# Reading the interface of a minibinder and a GNAT acetyltransferase

The target is a GNAT-family acetyltransferase from Limosilactobacillus. The site combines strands and helices with several loops, offering aromatic rings, aliphatic side chains and scattered charges. The binder is an 85-residue miniprotein with an N-terminal loop and four helices.

Target sequence: MLSFRRATPNDLPRIVTIYNSAVPSHDITDDEMPITVDSRQEWLNHFNDRFPIWVVISDSTIIGWCSLGQFYPHQAYQFSAEISIYLASDTQGRGYGKQILNFIDQQITDNLDIKTVIAYVYENNLPSQKLFQKCGYQQCGVLPQISIIDGELRTLKIFVKHFNL

Starting binder: MFFFRVRDDDDKRRLRDQVRDLLRDMERVYRETGGNNSFLRFDIQEARDMLDLVERNDPDEINKKFDYSLFLKLKILFRLFIQNL

Predicted complex (target, then binder):
């Protein structure tokens, strides 16, 4: 059974480890890892009670994290959030993604002033696309070849869910 | 949420060029559409701040400070603005 709590600064090393384990690992060395703990301290400080980040716990072990980040800093987007969900690679395929999305839906319904949630999913990440669709998200767009930072052109799909009608 | 890593000056230059190109396009459209859209003016200032951040900092500092998710959202918002002209 999963439990959830707000992330603290002491969780950051585990958050980074989980993120780095989720990226493609072709020919990656330690000096080529996607992110470092030091690079994420300011990022972690941007979350708050309106736009939270949680750690996901199974059997007293942090196995994942999830967040509802501010979509854009303009006041017109004050009710819009970007969702992120990351699980350690050895915990995938156990239905945890659905449990995390259900937790987030409950938080939005009960506690958060969020009306629109946006997910960005790589086009080749079919499991995540199916998960969001099963949980009531709809694909609303595609961003072809939007990034080349890692040496590959990447296409993102955009999924949206509305809350608190 | 997508993070990225700028590993060297070549990565920095590529990121700088991407931010600069977006900013140039936004400024051009801003002028062509009357020079008075407050949402586009806000987005232009965000892009200017990002370009300044990339230009002033080495790769390690960029990795700490640059918000790639926000940059992606600027690209999306501008693409939608163009589609609705």
């Amino acid at each position: 059974m999963l439990s959830f709590r707000r992330a603290t600064p002491n969780d950051l090393p585990r958050i980074v480890t989980i993120y780095n384990s989720a990226v493609p690992s072709h020919d990656i060395t330690d000096d080529e890892m996607p992110i470092t703990v030091d690079s994420r301290q300011e990022w972690l400080n941007h979350f708050n009670d309106r736009f939270p980040i949680w750690v996901v716990i199974s059997d007293s072990t942090i196995i994942g994290w999830c967040s509802l980040g501010q979509f854009y800093p303009h006041q017109a987007y004050q009710f819009s959030a970007e969702i992120s969900i990351y699980l350690a690679s050895d915990t995938q395929g156990r239905g945890y993604g659905k449990q995390i999305l259900n937790f987030i839906d409950q938080q939005i319904t009960d506690n958060l002033d969020i009306k629109t949630v946006i997910a960005y999913v790589y086009e080749n990440n079919l499991p995540s696309q199916k998960l969001f669709q099963k949980c009531g998200y709809q694909q609303c767009g595609v961003l072809p070849q939007i990034s080349i930072i890692d040496g590959e052109l990447r296409t993102l799909k955009i999924f949206v869910k509305h809350f608190n009608l | 949420m997508f993070f990225f890593r700028v590993r060297d000056d070549d990565d920095k230059r590529r990121l700088r060029d991407q931010v600069r190109d977006l900013l140039r396009d936004m400024e051009r459209v801003y002028r062509e559409t009357g020079g008075n859209n407050s949402f586009l003016r806000f987005d232009i200032q965000e892009a200017r701040d990002m370009l300044d951040l990339v230009e002033r900092n080495d790769p390690d500092e960029i990795n700490k400070k640059f918000d790639y998710s926000l940059f992606l959202k600027l690209k999306i918002l501008f693409r939608l603005f163009i589609q609705n002209l």

The structures and binding effects here are a prediction model's presumably reasonable guesses, and none has been measured. Each mutant is built from and compared with the baseline, the best design up to that point. Mutations are always in the binder.

## The N-terminal loop and helices 3 and 4

Q: Loop residue Arg5 touches the target's Pro34 and hydrogen-bonds to its Met33 backbone, while Lys64 in helix 3 rests against its Asp38. What happens with Arg5 to Gln and Lys64 to Arg?

A: The mutant scores above the start and becomes the baseline. Gln5 meets the target's Ile35 and hydrogen-bonds to its Ser39, and Arg64 forms a salt bridge with its Asp38. Arginine's broad charged head suits a carboxylate, though either mutation could explain the gain.

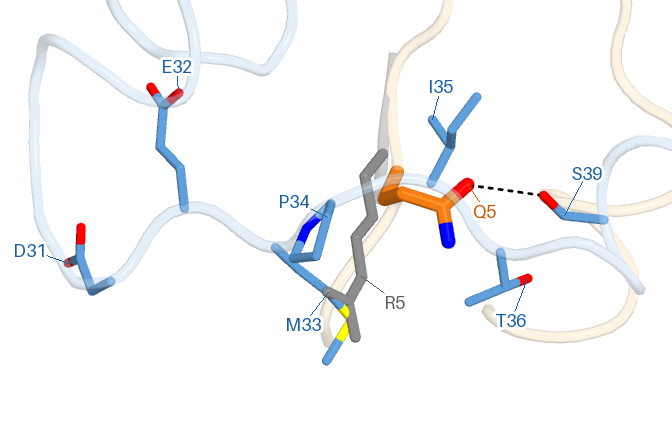
Arg5 to Gln near the target's Met33, Pro34, Ile35 and Ser39, with the old side chain gray, the new one orange and target residues blue. Throughout, dashed lines are the polar contacts of just the one model drawn; the text goes by what most predictions agree on, which may be fewer bonds.

Q: Lys65 in helix 3 only grazes the target's Glu42. Lys73 in helix 4 forms a salt bridge with the target's Glu82 and hydrogen-bonds to its Gln70 and Phe71 backbone. How do Lys65 to Ala and Lys73 to Arg fare?

A: Predicted binding is sharply reduced. Arg73 keeps lysine's partners and Ala65 has no lasting contact. Elsewhere, Arg64 loses its salt bridge, and Phe4 and Leu15 leave the target's Ile149. Arginine's bulk may shift the binder, but the local contacts explain little.

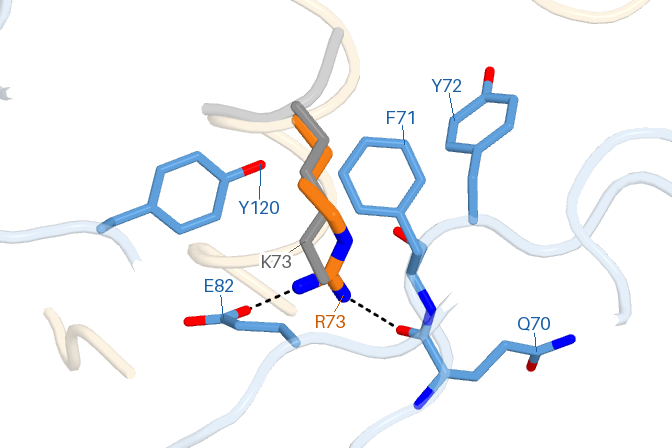
Lys73 to Arg beside the target's Gln70, Phe71 and Glu82.

Q: Loop residue Phe4 lies against the target's Ile149 and Asp150, and Lys65 brushes its Glu42. What about Phe4 to Asn with Lys65 to Asn?

A: This mutant scores far below the baseline. Asn4 only skims the target's Asp30, Asp31 and Arg40, and Asn65 stays marginal. A small amide probably cannot replace a ring against isoleucine. Both mutants lacking Lys65 fall steeply, so that residue may also matter.

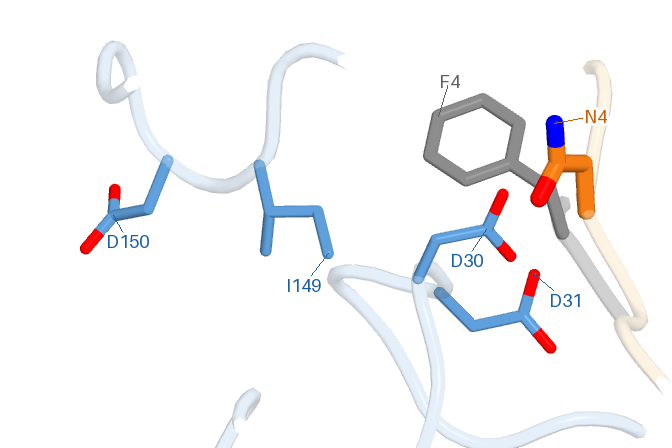
Phe4 to Asn with the target's Asp30, Asp31, Ile149 and Asp150.

## The N-terminal loop and the target's Tyr72

Q: Loop residue Arg7 touches the target's Met33 and hydrogen-bonds to its Asp31 backbone. Asp43 in helix 2 hydrogen-bonds to the target's Tyr72. What follows from Arg7 to Ser and Asp43 to Leu?

A: There is a large reduction in predicted binding. Neither new residue holds a contact, and although Glu46 picks up a bond to the target's Tyr72, Phe39 leaves its His74 and Ala76. Serine likely lacks the reach, and leucine's side chain cannot hydrogen-bond.

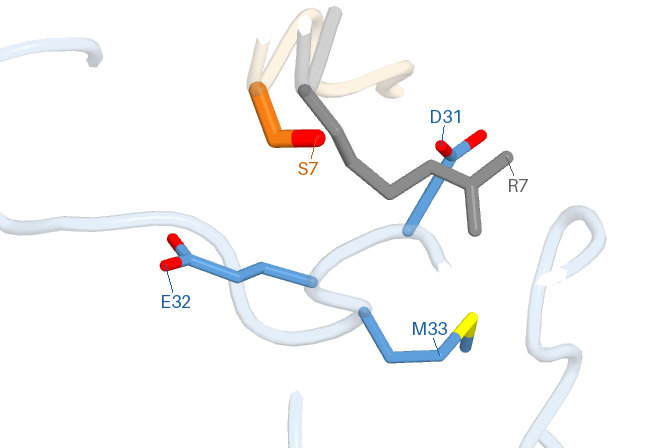
Arg7 to Ser beside the target's Asp31, Glu32 and Met33.

Q: Gln5 contacts the target's Ile35 and Ser39, and Ser69 in helix 4 sits just within reach of its Glu82. How does the design respond to Gln5 to Tyr and Ser69 to Tyr?

A: It scores far below the baseline. The model cannot place this binder with confidence, so there are no new contacts to interpret. One or both rings may be too bulky.

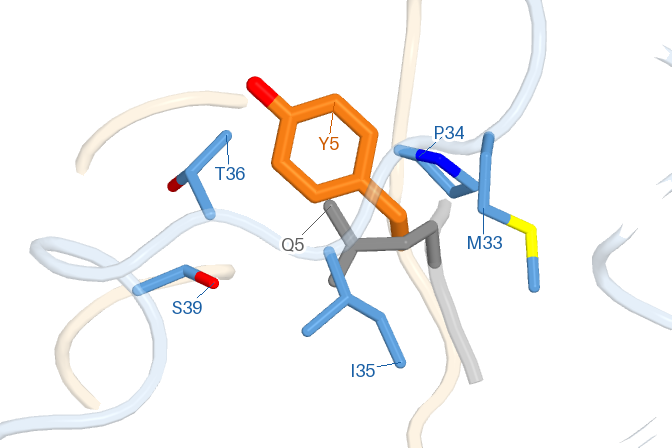
Gln5 to Tyr with the target's Met33, Ile35 and Ser39.

Q: Loop residue Phe3 nestles among the target's Tyr19, Ile35, Arg40 and Trp43, and Leu74 in helix 4 leans on its Tyr72. What do Phe3 to Gln and Leu74 to Glu do?

A: Predicted binding is greatly reduced. Gln3 is left with a hydrogen bond to the target's Arg40, and neighbouring loop residues lose contacts too. Glu74 still touches the target's Tyr72 and hydrogen-bonds to it. Emptying a largely hydrophobic pocket is the likelier cost, though the added charge could contribute.

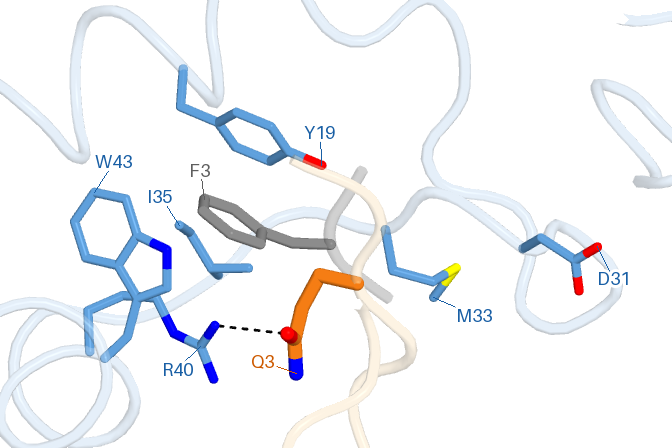
Phe3 to Gln among the target's Tyr19, Ile35, Arg40 and Trp43.

Q: Leu15 in helix 1 touches the target's Ile149, and Leu77 in helix 4 touches the target's Tyr72 and Tyr77. Where do Leu15 to Ile and Leu77 to Tyr leave the design?

A: They put it far below the baseline in score. Ile15 only grazes the target's Ile28, while the binder's new tyrosine lies against the target's Phe71 and Tyr72. Lys73 loses a hydrogen bond, and Asp11 ends up near the target's like-charged Asp27. The larger ring may be displacing the binder.

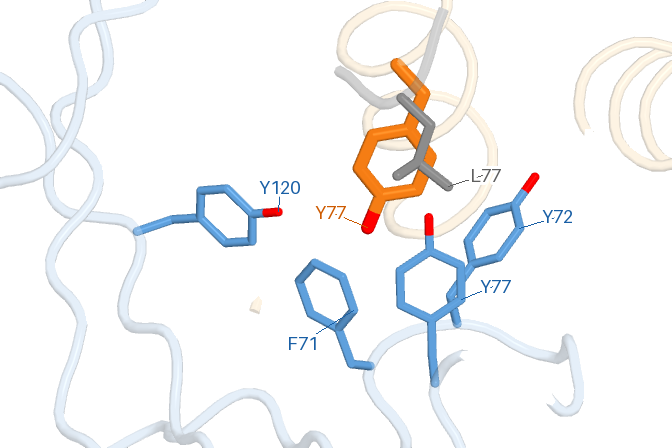
Leu77 to Tyr with the target's Phe71, Tyr72 and Tyr77.

Q: Loop residue Val6 has no regular partner on the target, and Leu74 rests on the target's Tyr72. What comes of swapping them, Val6 to Leu and Leu74 to Val?

A: Predicted binding is improved, and this mutant becomes the baseline with both mutations. Leu6 still has no regular partner, and Val74 keeps the tyrosine contact. The contacts do not explain the gain, which might reflect a subtler fit or the binder's own packing.

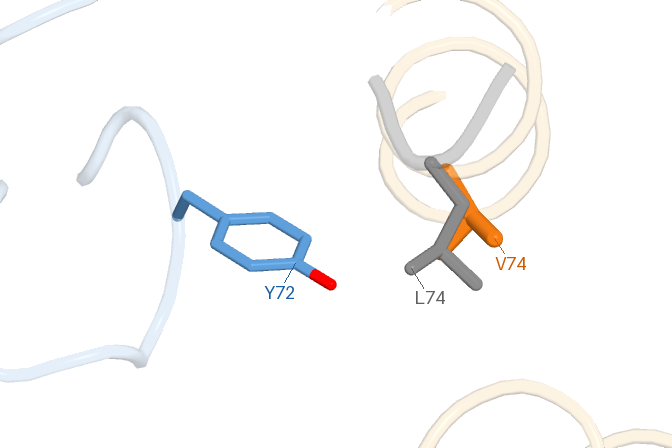
Leu74 to Val beside the target's Tyr72.

## The binder's helices and the target's loops

Q: In helix 2, Phe42 spans the target's Tyr72, Pro73 and His74, while Glu46 only brushes the first two. What is the effect of Phe42 to Leu with Glu46 to Tyr?

A: The mutant scores below the baseline. Leu42 reaches only the target's His74. Tyr46 covers its Tyr72 and Pro73 and hydrogen-bonds to the proline's backbone, but Asp43 loses its close fit against that target tyrosine. The new ring apparently does not make up for the old one.

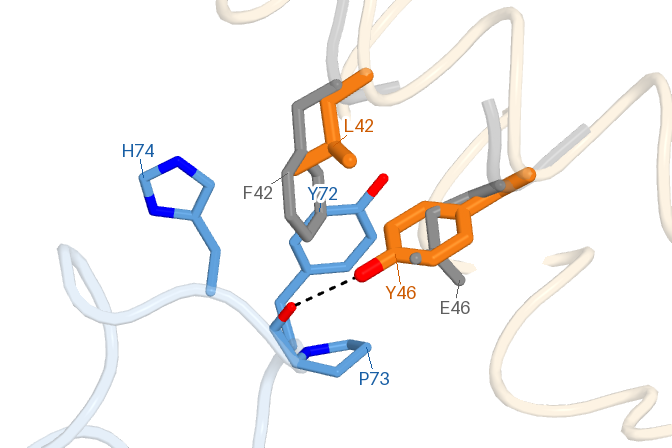
Phe42 to Leu and Glu46 to Tyr along the target's Tyr72, Pro73 and His74.

Q: Asp11 in helix 1 makes no lasting contact, and Ser69 is at the fringe of the target's Glu82. What happens with Asp11 to Ala and Ser69 to Asn?

A: Predicted binding is essentially unchanged, and the baseline stays. Ala11 touches the target's Asp31 and Asn69 hydrogen-bonds to its Glu82. New contacts need not bring a net gain, perhaps because polar groups must shed water to make them.

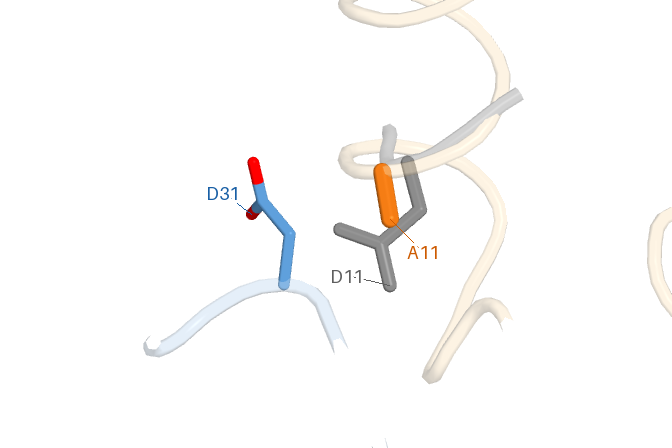
Asp11 to Ala near the target's Asp31.

Q: In helix 4, Val74 touches the target's Tyr72, and Arg79 lies along its Ile146 and hydrogen-bonds to its Pro144 backbone. How about Val74 to Met and Arg79 to Leu?

A: The score lands far below the baseline's. Met74 keeps the tyrosine contact, but Leu79 no longer engages the target. Losing arginine's reach and hydrogen bond is a plausible cause, although methionine's length may also count.

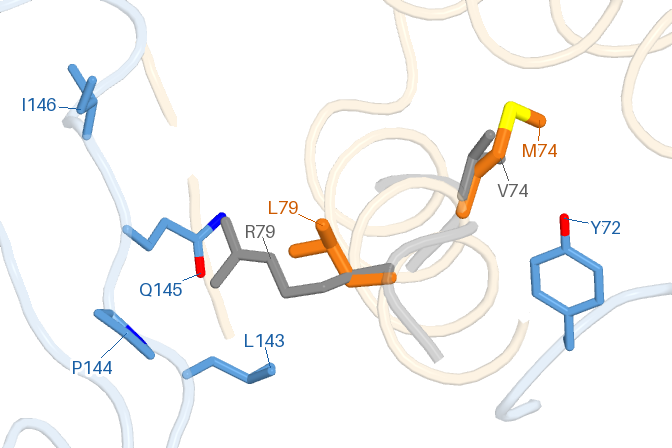
Arg79 to Leu and Val74 to Met with the target's Tyr72, Pro144 and Ile146.

Q: Phe42 covers the target's Tyr72 to His74, and Asn63 in helix 3 makes a backbone hydrogen bond with its Arg40. What do Phe42 to Thr and Asn63 to Asp bring?

A: Predicted binding is strongly reduced. Asp63 forms a salt bridge with the target's Arg40, but Thr42 touches only its His74, and Gln5 and Arg64 lose contacts. Like leucine, threonine seems unable to cover the surface that phenylalanine does.

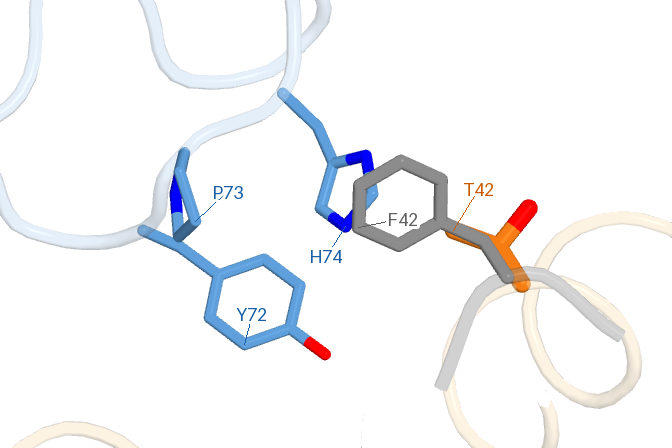
Phe42 to Thr beside the target's Tyr72, Pro73 and His74.

## The target's acidic residues and aromatic patch

Q: Gln18 in helix 1 lies against the target's Ile149, and Val74 against its Tyr72. How do Gln18 to Arg and Val74 to Ala compare?

A: This pair scores below the baseline. Arg18 trades the isoleucine for a salt bridge with the target's Asp150, while Ala74 hardly reaches the tyrosine. The lost nonpolar contact may outweigh the new charge pair.

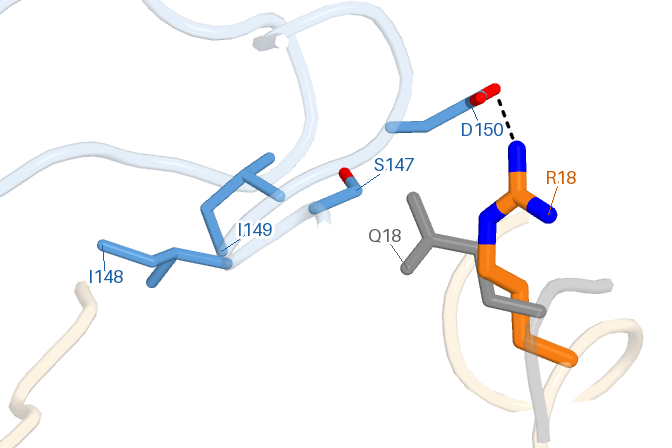
Gln18 to Arg near the target's Ile149 and Asp150.

Q: Phe42 sits across the target's Tyr72, Pro73 and His74, and Arg64 pairs with its Asp38. What results from Phe42 to His and Arg64 to Leu?

A: Predicted binding is reduced by a wide margin. His42 touches the target's Tyr72 and His74 and hydrogen-bonds to its Pro73 backbone. Leu64 loses the salt bridge and meets the target's Ser39. The missing charge, the smaller and more polar ring, or both could be responsible.

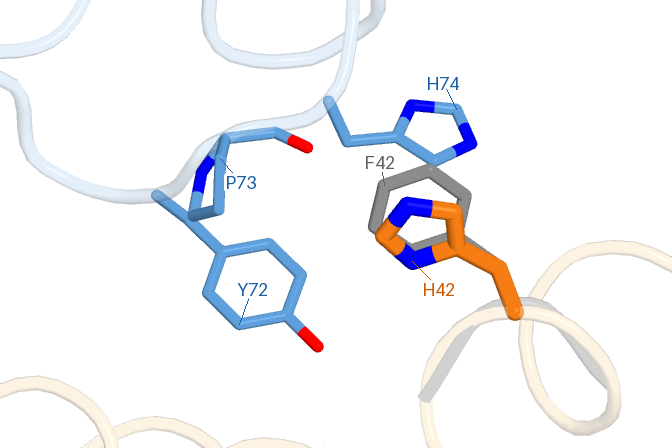
Phe42 to His with the target's Tyr72, Pro73 and His74.

Q: Arg64 bridges to the target's Asp38, and Lys73 to its Glu82 while also bonding to its Gln70 and Phe71 backbone. What about Arg64 to Gln with Lys73 to Arg?

A: The mutant scores far below the baseline. Gln64 only skims the target's Asp38, Ser39 and Glu42, while Arg73 keeps lysine's contacts and adds the target's Tyr72. Both neutral replacements at 64 accompany steep drops, but so does Arg73 each time, so neither mutation can be singled out.

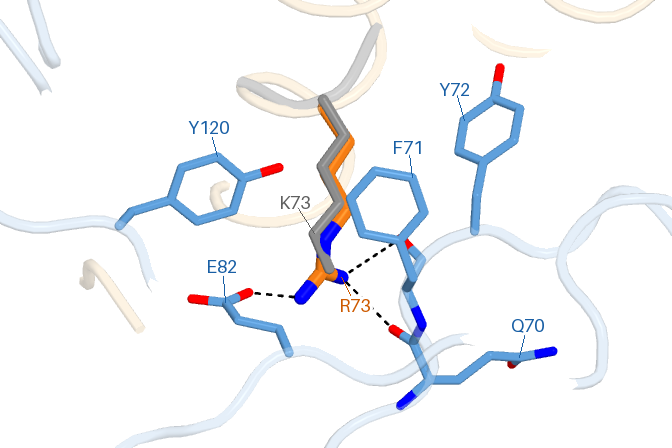
Lys73 to Arg among the target's Gln70, Phe71, Tyr72 and Glu82.

## What this target wants from a binder

The best design carries Arg5 to Gln, Val6 to Leu, Lys64 to Arg and Leu74 to Val. It scores above the start and has a confidently predicted interface.

Final binder: MFFFQLRDDDDKRRLRDQVRDLLRDMERVYRETGGNNSFLRFDIQEARDMLDLVERNDPDEINRKFDYSLFLKVKILFRLFIQNL

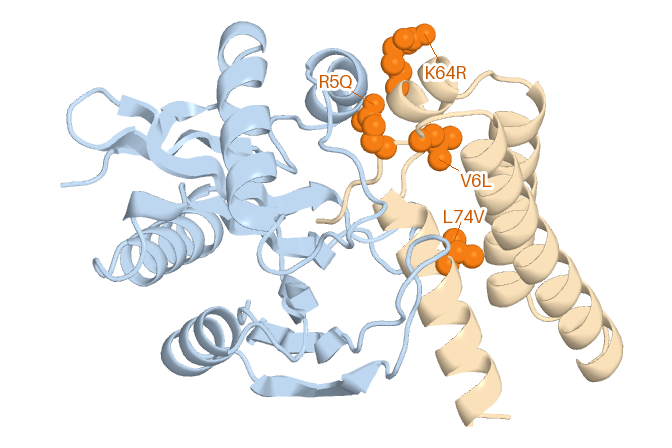
The final complex, with the target pale blue, the binder pale orange and side chains that differ from the start as orange spheres.

Every mutant pairs two mutations, so preferences at single positions are inferences. In the N-terminal loop, the predictions favor Phe3 in the target's Tyr19 and Trp43 pocket, Phe4 against its Ile149, and polar Gln5 and long Arg7 near its Met33. Met1 makes backbone hydrogen bonds with the target's strands and Phe2 meets its Tyr120 and Tyr122, though neither is varied here.

Around the target's Tyr72, they favor aromatic Phe42, hydrogen-bonding Asp43, and medium aliphatic side chains in Val74 and Leu77. They also favor basic residues with specific partners on the target: Arg64 with Asp38, Lys73 with Glu82, and Arg79 with the Pro144 backbone.

The predictions argue against replacing the phenylalanines at 3, 4 and 42 with smaller or polar residues, putting tyrosine at 77 or at 5 and 69 together, and swapping Lys73 for arginine. They give little support to gaining a salt bridge or hydrogen bond at the expense of existing nonpolar contacts.